Mutating a minibinder against a Catenovulum peptidylprolyl isomerase

The target was a peptidylprolyl isomerase from an unclassified Catenovulum.

Target sequence: MVLYAGAKKSTKPQYATVQHILSRNPDRIAEAQKQLEKGAKFEMLARKYSNCPSAKKGGDLGEFKRGVMVKPFENAVFNGKIGEIVGPIKTKFGYHLIKINFLR

Starting minibinder: GEDEEEEDVEEIEEMLIKIFKKMPREERRRIAKLIKEYADNDDEEVEREVQRLLRRLLRENGLEEAVKGVSPEELLVIAFMMLPKLASMIQ

This is the structural model for those sequences.
Amino acid sequence: MVLYAGAKKSTKPQYATVQHILSRNPDRIAEAQKQLEKGAKFEMLARKYSNCPSAKKGGDLGEFKRGVMVKPFENAVFNGKIGEIVGPIKTKFGYHLIKINFLR
Amino acid sequence: GEDEEEEDVEEIEEMLIKIFKKMPREERRRIAKLIKEYADNDDEEVEREVQRLLRRLLRENGLEEAVKGVSPEELLVIAFMMLPKLASMIQ
């Protein structure tokens, strides 16, 4: 049934909504991860630890289409699952923790 | 102490997006291409070009205090944040 495998319902998401925490200091990212494991809210940790302007919006990057973001970031997001926090992901901007809020 | 970070990178990004929306379509495409090139490559010269471009846009639009308050590294993170918005405006 290999021929029918390509007819799987179009489940490949084309858009994502995410929040992230970005820092060039890996120790700050590790600290944020520790606090997440203790139940801290992602949004509060973004405000505290992120060096990205999105920090003031709880790390919110809004919605974006596949093909738009830098490859390591995009791959982590679109290969992940809704509700998952992925990372640390290394990009030229530093290290990211990414919370996947929506994939469509 | 009281630090003056109220003129923050979020405001600068918002200002740049407004400037970008008002420029001619051909210029928007050129700028979006440059930022995408920076995102896809580790070329220091492209990186500096992006920094100079964003500073120039702010300066030309009367936002010289914003230019003084933003670091080179902050400008590059702003460029990262602009990617999804630029993509939606040039397609």
């Amino acid at each position: 049934m290999v021929l029918y495998a390509g007819a799987k319902k179009s489940t490949k998401p084309q858009y994502a909504t995410v929040q992230h925490i970005l820092s060039r200091n890996p120790d700050r990212i590790a600290e944020a991860q520790k606090q997440l494991e203790k139940g801290a809210k992602f949004e509060m940790l973004a405000r505290k630890y992120s060096n990205c302007p999105s920090a003031k919006k709880g790390g919110d990057l809004g919605e974006f289409k596949r093909g738009v973001m830098v490859k390591p970031f995009e791959n982590a997001v679109f290969n992940g699952k809704i509700g998952e926090i992925v990372g640390p992901i290394k990009t030229k901007f530093g290290y990211h923790l990414i919370k996947i809020n929506f994939l469509r | 102490g009281e630090d003056e970070e109220e003129e923050d990178v979020e405001e600068i990004e918002e200002m740049l997006i407004k400037i970008f929306k008002k420029m001619p379509r051909e210029e928007r495409r050129r700028i979006a291409k440059l930022i995408k090139e920076y995102a896809d490559n580790d070329d220091e010269e492209v990186e500096r070009e992006v920094q100079r471009l964003l500073r120039r846009l702010l300066r030309e639009n009367g936002l010289e205090e914003a230019v003084k308050g933003v670091s080179p590294e902050e400008l590059l993170v702003i460029a990262f944040m602009m990617l999804p918005k630029l993509a939606s405006m040039i397609q």

All structures, and all verdicts on whether binding rose, fell or held, were computed rather than measured.

Step 1. K36R rendered the binder, by prediction, neither more nor less potent than the starting design. In the binder's second helix, K36 only grazed the target's loop residues G67 and V68. Arginine, with its longer reach and extra donors, hydrogen-bonded to the backbone of both and rested against V68. Why no gain? Perhaps those bonds merely replaced ones to water. The starting design remained the best design so far.

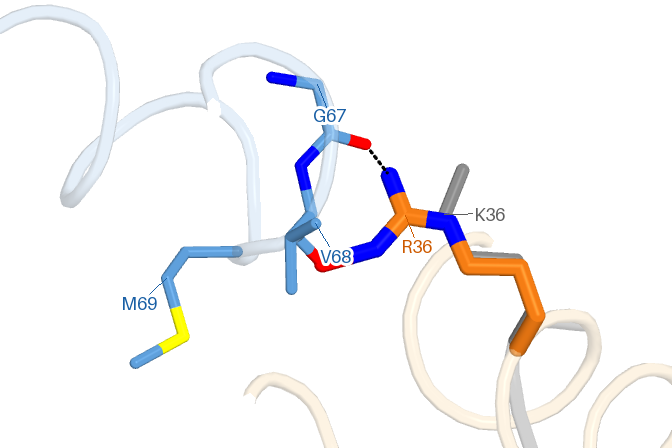
K36R beside target G67, V68 and M69, with the old side chain in gray, the new one in orange and target residues in blue. Only one of the repeated predictions is pictured each time, with dashes for its possible hydrogen bonds; the text counts only contacts that most of the models share.

Step 2. The A39G/I78V double mutation greatly enhanced predicted affinity and gave a new best design so far. In the second helix, A39 had brushed target V70 and K92, and glycine brushed F93 as well. In the fifth helix, I78 had made no lasting contact, while valine just reached target P53. The larger changes lay elsewhere. Binder D40 settled against target K71 and hydrogen-bonded to its backbone, and binder Y38 traded a bond from its own backbone to target K92 for one to that lysine's backbone. Binder N41 lost its backbone bond to K92, and binder E73 its salt bridge to target R24. Removing a methyl group may have let the second helix sit differently, but neither mutation was tried alone.

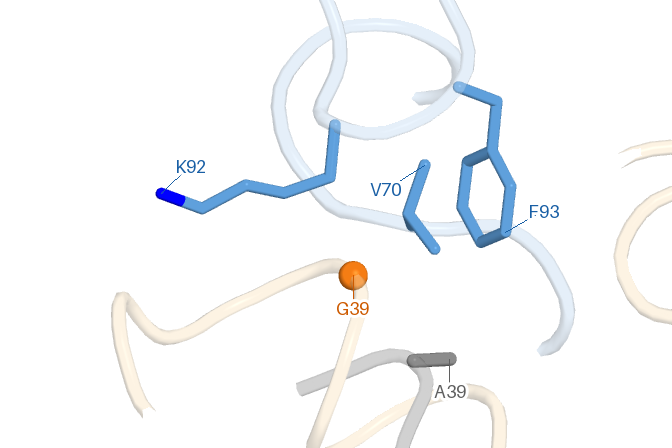
A39G with target V70, K92 and F93.

Step 3. The G39P variant was expected to bind far more weakly than the best design so far. Proline had no lasting contact with the target, and neighbouring D40 lost both its packing and its hydrogen bond with target K71. New contacts from binder K36, V77 and M81, to target G67, P53 and L61 respectively, did not compensate. Proline adds a rigid ring and lacks the amide hydrogen a helix uses, so it plausibly distorted this stretch. Glycine stayed.

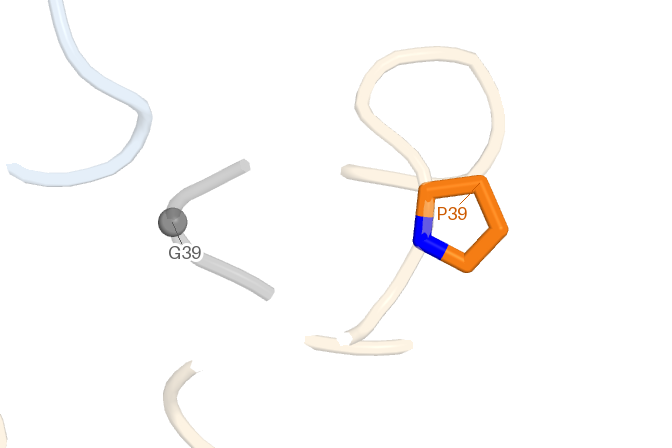
G39P, with the old binder laid onto the new pose and no target residue near enough to draw.

Step 4. With F80G, affinity was predicted to fall steeply. From the binder's fifth helix, F80 had nestled among target H20, M69, F73, F93 and H96, a pocket of rings and a methionine that suits an aromatic side chain. With glycine there, the binder could not be placed reliably on the target. The likely reading is that it had lost an anchor, although glycine may also have loosened the helix. F80 was kept.

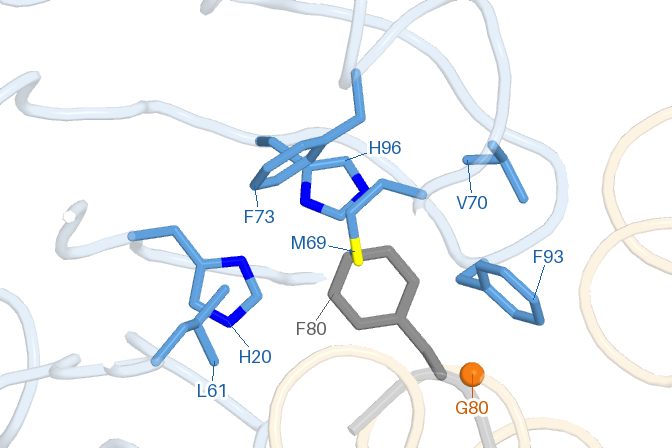
F80G among target H20, M69, F73, F93 and H96.

Step 5. For I35Q/Y38N/A87E, the computed verdict was a large impairment. Binder I35 had lightly touched target F93, binder Y38 had lain against K92 and F93 while bonding to the K92 backbone, and binder A87 had rested on target V68. The variant had no dependable bound arrangement and was dropped. All three mutations put more polar groups against largely nonpolar surfaces, which could explain the loss, but we cannot divide the blame.

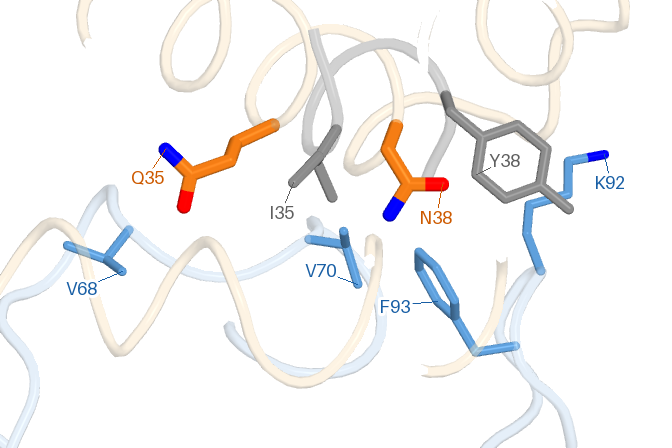
Y38N and I35Q, with the variant laid onto the earlier design's pose, near target V68, V70, K92 and F93.

Step 6. G39S rendered the binder far less potent in the prediction. Where glycine had skimmed target V70, K92 and F93, serine left no trustworthy model of the complex. Consider the series at this position: glycine beat both serine and proline, and it had replaced alanine in a favorable pair. That suggests there was very little room for a side chain, even a small one. G39 stayed again.

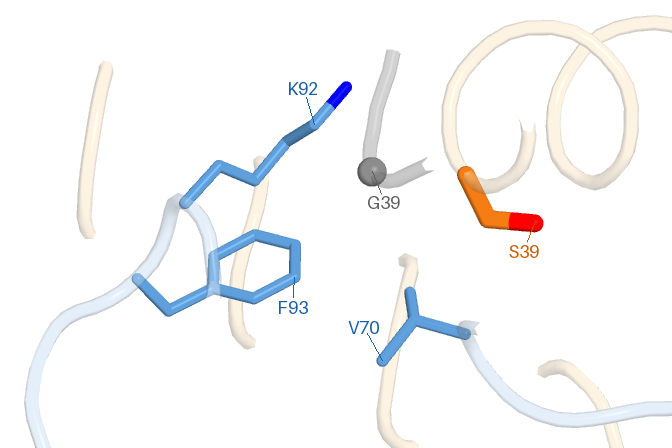
G39S with target V70, K92 and F93.

Step 7. The M81E mutation enhanced modelled affinity. In the fifth helix, M81 had lain against target C52, P53 and S54. Glutamate kept those contacts, reached target L61, and hydrogen-bonded to H20 and to both the side chain and backbone of S54. Binder L76 stopped packing against target F93. This edge of the pocket apparently offered polar partners that methionine could not use, and a carboxylate on a chain of similar length could satisfy them. The variant became the best design so far.

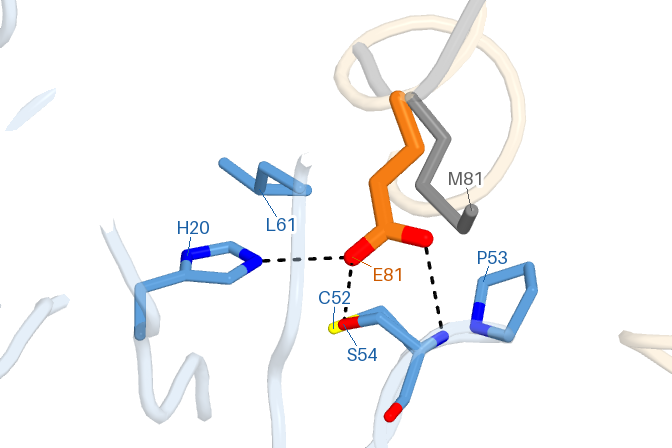
M81E with target H20, C52, P53, S54 and L61.

Step 8. The E10D/L76K/A87R variant was expected to bind more weakly than the best design so far. In the first helix, E10 had only skirted target P53, K56 and K57, whereas aspartate pressed against P53 and K56 and formed a salt bridge with the latter. Binder L76 had grazed target R24 and F93, and lysine leaned on F93. Arginine at 87 met target V68, as alanine had. These contacts do not explain the decline, though placing positive charges beside hydrophobic residues may have carried a cost. None of the three was kept.

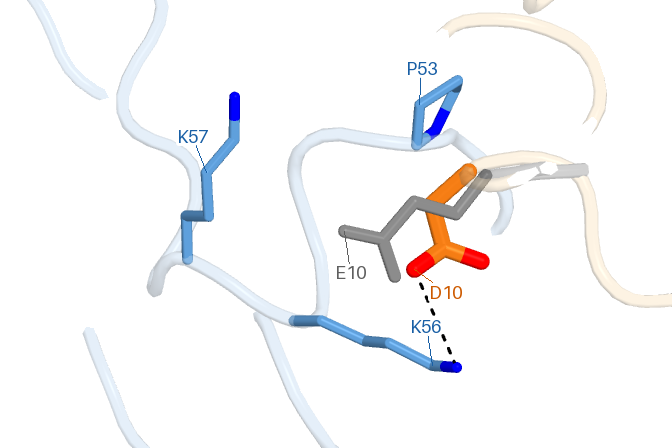
E10D with target P53, K56 and K57.

Step 9. With E6I/V77T, affinity was predicted to stay put. E6, in a loop near the binder's amino terminus, had no regular partner, while isoleucine found target A55. In the fifth helix, V77 had sat against target L22 and C52. Threonine, nearly the same shape, preserved both contacts and added packing and a hydrogen bond to the backbone of target N51. The extra contacts brought no evident benefit, and the pair was not carried forward.

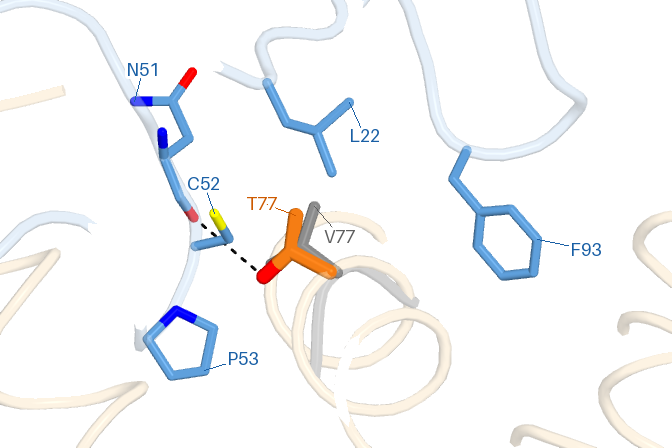
V77T with target L22, N51, C52, P53 and F93.

Step 10. E10V/P72K came out as a predicted wash. Valine at binder position 10 turned glutamate's glancing contacts into packing against target P53 and K56. Position 72, in the fifth helix, stayed clear of the target as either proline or lysine. Better packing may have offset the loss of a negative charge near the target's lysines. The best design so far was unchanged.

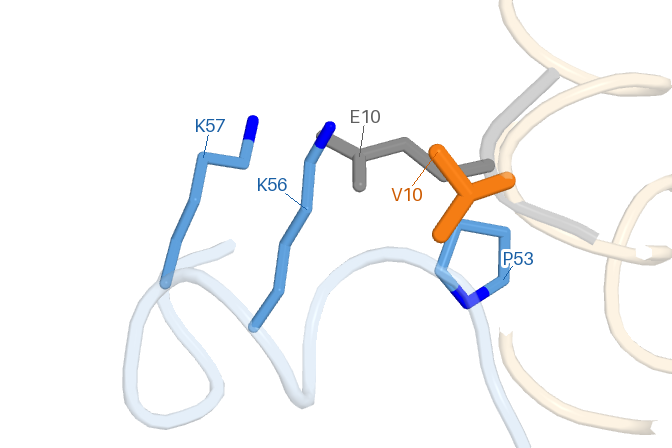
E10V with target P53, K56 and K57.

Step 11. E13I/F80M rendered the modelled binder far less potent. Binder position 13 lay against target P53 before and after. Methionine at 80, however, held only target M69 and F93, giving up H20, F73 and H96. Binder Y38 also lost its bond to the backbone of target K92, and binder D42 its packing there, while binder E10 and P84 gained contacts with target K56 and F64 respectively. A flexible chain probably filled the pocket less well than a flat ring, although E13I may have contributed. Both were discarded.

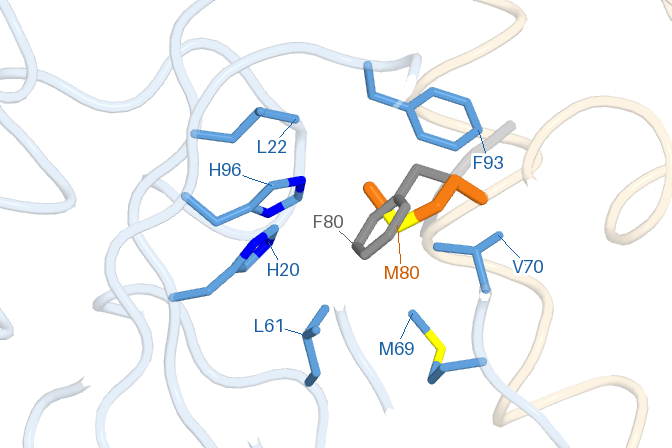
F80M among target H20, M69, F93 and H96.

Step 12. The E13M mutation was neutral with respect to predicted affinity. From the first helix, glutamate and methionine each rested on target P53. Presumably the proline ring needed only a stretch of aliphatic side chain to lie against, which both supplied. The best design so far stood.

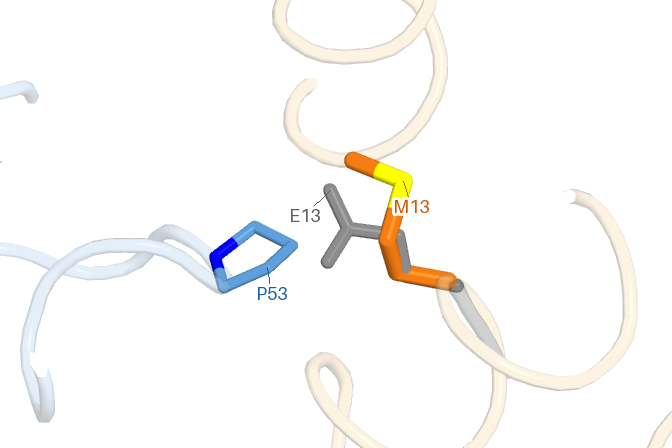
E13M beside target P53.

Step 13. The E13M/F20V/V46L variant was expected to bind more strongly than the best design so far, and it took that place. M13 again lay on target P53. Position 20 in the first helix and position 46 in the third had no persistent target contact before or after. Binder E10 now packed against P53, binder D42 ceased packing against target K92, and binder K85 no longer sat close to the like charge of target K57. Since E13M alone had been neutral, the gain seems to have needed one or both of the other mutations, perhaps through repacking within the binder. The contacts do not settle it.

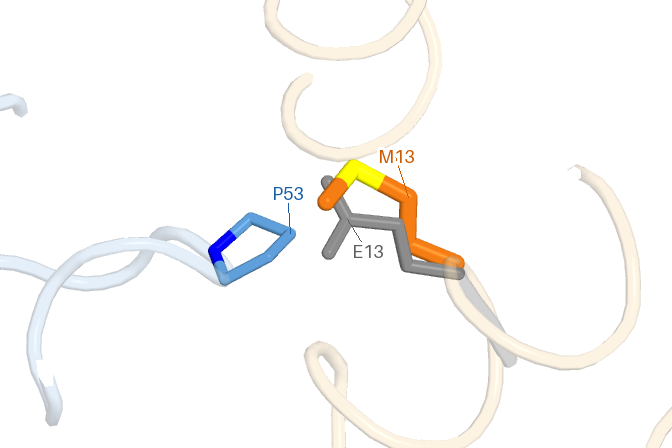
E13M and its target neighbour P53.

Step 14. With E6I alone, computed affinity stayed about where it was. Neither glutamate nor isoleucine in this binder loop held on to the target, and the contact with target A55 from step 9 did not return. The loop may have been too mobile to offer a useful hydrophobic contact. E6 was retained.

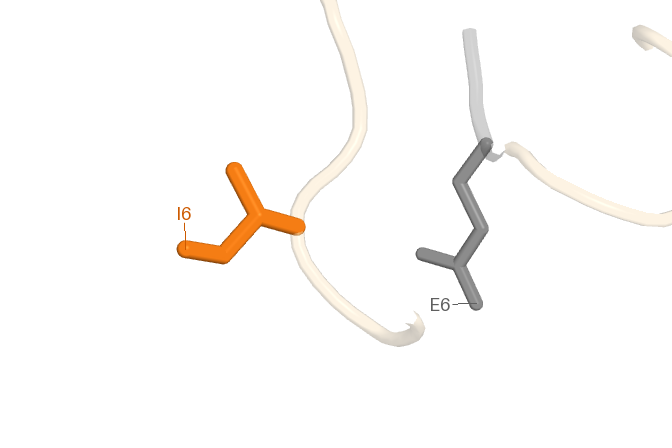
E6I, with the old binder laid onto the new pose and no target residue within drawing range.

Step 15. For K36E/F80L, the prediction was an impairment. Binder K36 had by now come to rest on target V68, whereas glutamate only brushed G67 and V70. Leucine at 80 touched target M69, V70 and F93 but lost H20, F73 and H96, the same rings that methionine had lost. Binder L76 regained target F93, and binder D8 lost a salt bridge to target K56. Hydrophobicity alone seemed insufficient for the pocket, though K36E could share the blame. Neither mutation was adopted.

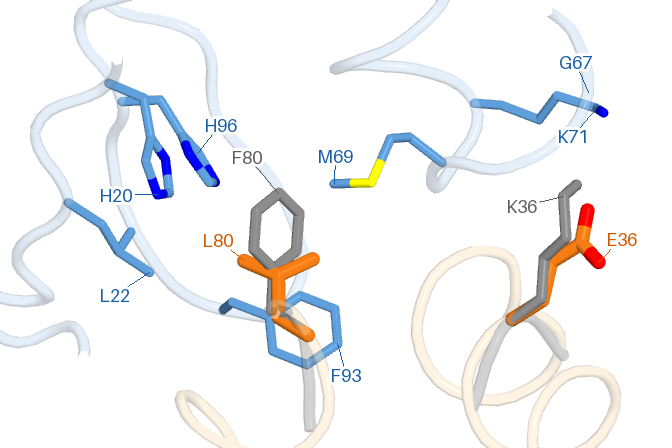
F80L and K36E with target H20, G67, M69, K71, F93 and H96.

Step 16. E5R/P72K/V77T left the binder neither more nor less potent by prediction. Binder positions 5 and 72 had no stable target partner with either side chain. T77 repeated what we saw in step 9, keeping valine's contacts with target L22 and C52 while adding N51 and a bond to its backbone. The cost of stripping water from the hydroxyl may have cancelled that bond's value. The mutations were left behind.

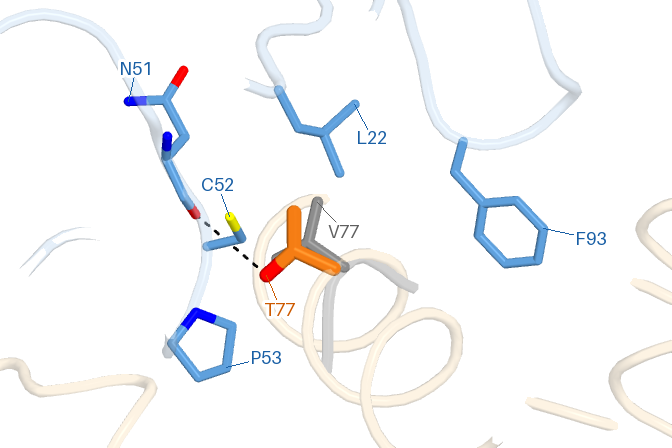
V77T near target L22, N51, C52, P53 and F93.

Step 17. The E5R/E74N/S88A combination was neutral for modelled affinity. Position 5 in the binder's opening loop and positions 74 and 88 in its fifth helix made no sustained target contact before or after, which probably explains the tolerance. Binder E10 lost its packing against target P53 at no apparent cost. The best design so far held.

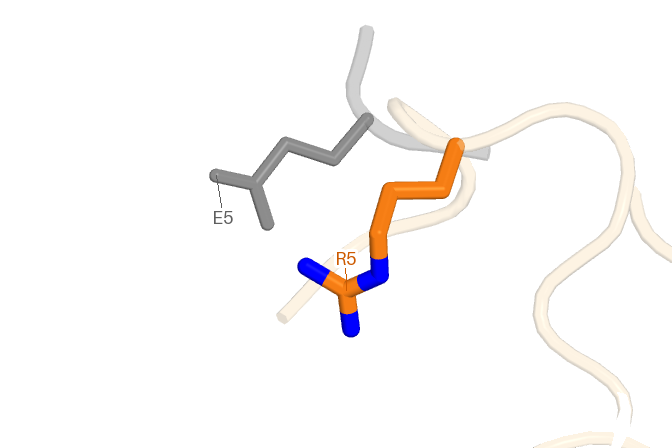
E5R, with no target residue close enough to draw.

The overall best was therefore the design from step 13, carrying E13M/F20V/A39G/V46L/I78V/M81E. It was predicted to bind far better than the starting design, and its interface was modelled with confidence.

Final sequence: GEDEEEEDVEEIMEMLIKIVKKMPREERRRIAKLIKEYGDNDDEELEREVQRLLRRLLRENGLEEAVKGVSPEELLVVAFEMLPKLASMIQ

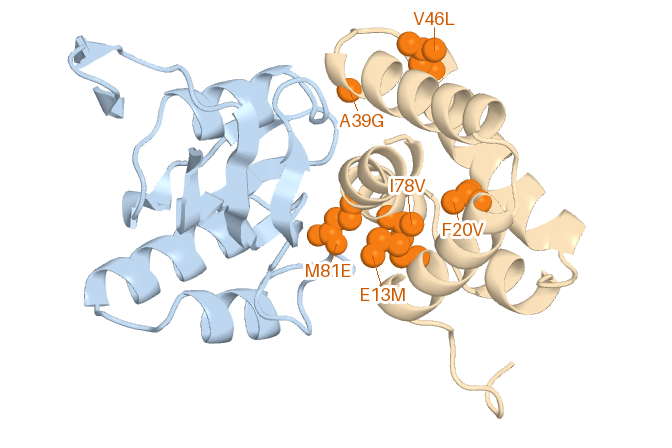
The whole final complex, with the target in pale blue, the binder in pale orange and side chains that differ from the start as orange spheres.

So what did this target want from a binder? At the centre, the predictions favored phenylalanine at binder position 80, filling the pocket of target H20, M69, F73, F93 and H96. Next to it they favored glutamate at 81, hydrogen-bonding to target H20 and S54. Nonpolar side chains on the same helix flanked this pair, with V77 on target L22 and C52, L83 and P84 on target M69, and A87 on target V68. Threonine was tolerated at 77.

In the second helix, the predictions favored glycine at 39. Around it, binder I35 and Y38 covered target F93, binder D40 bonded to the backbone of target K71, and binder Y38, N41 and D42 engaged target K92. At the other edge, binder V9, E10 and M13 lay against target P53 and binder D8 paired with target K56, with positions 10 and 13 accepting either glutamate or a nonpolar side chain.

The predictions argued against serine or proline at 39 and against every variant that removed the ring at 80. They also disfavored the combinations that put more polar or charged residues at 35, 38, 76 and 87, although none of those mutations was isolated. Extra hydrogen bonds from positions 36 and 77 brought no predicted gain, whereas those from 81, beside the aromatic anchor, came with a clear one.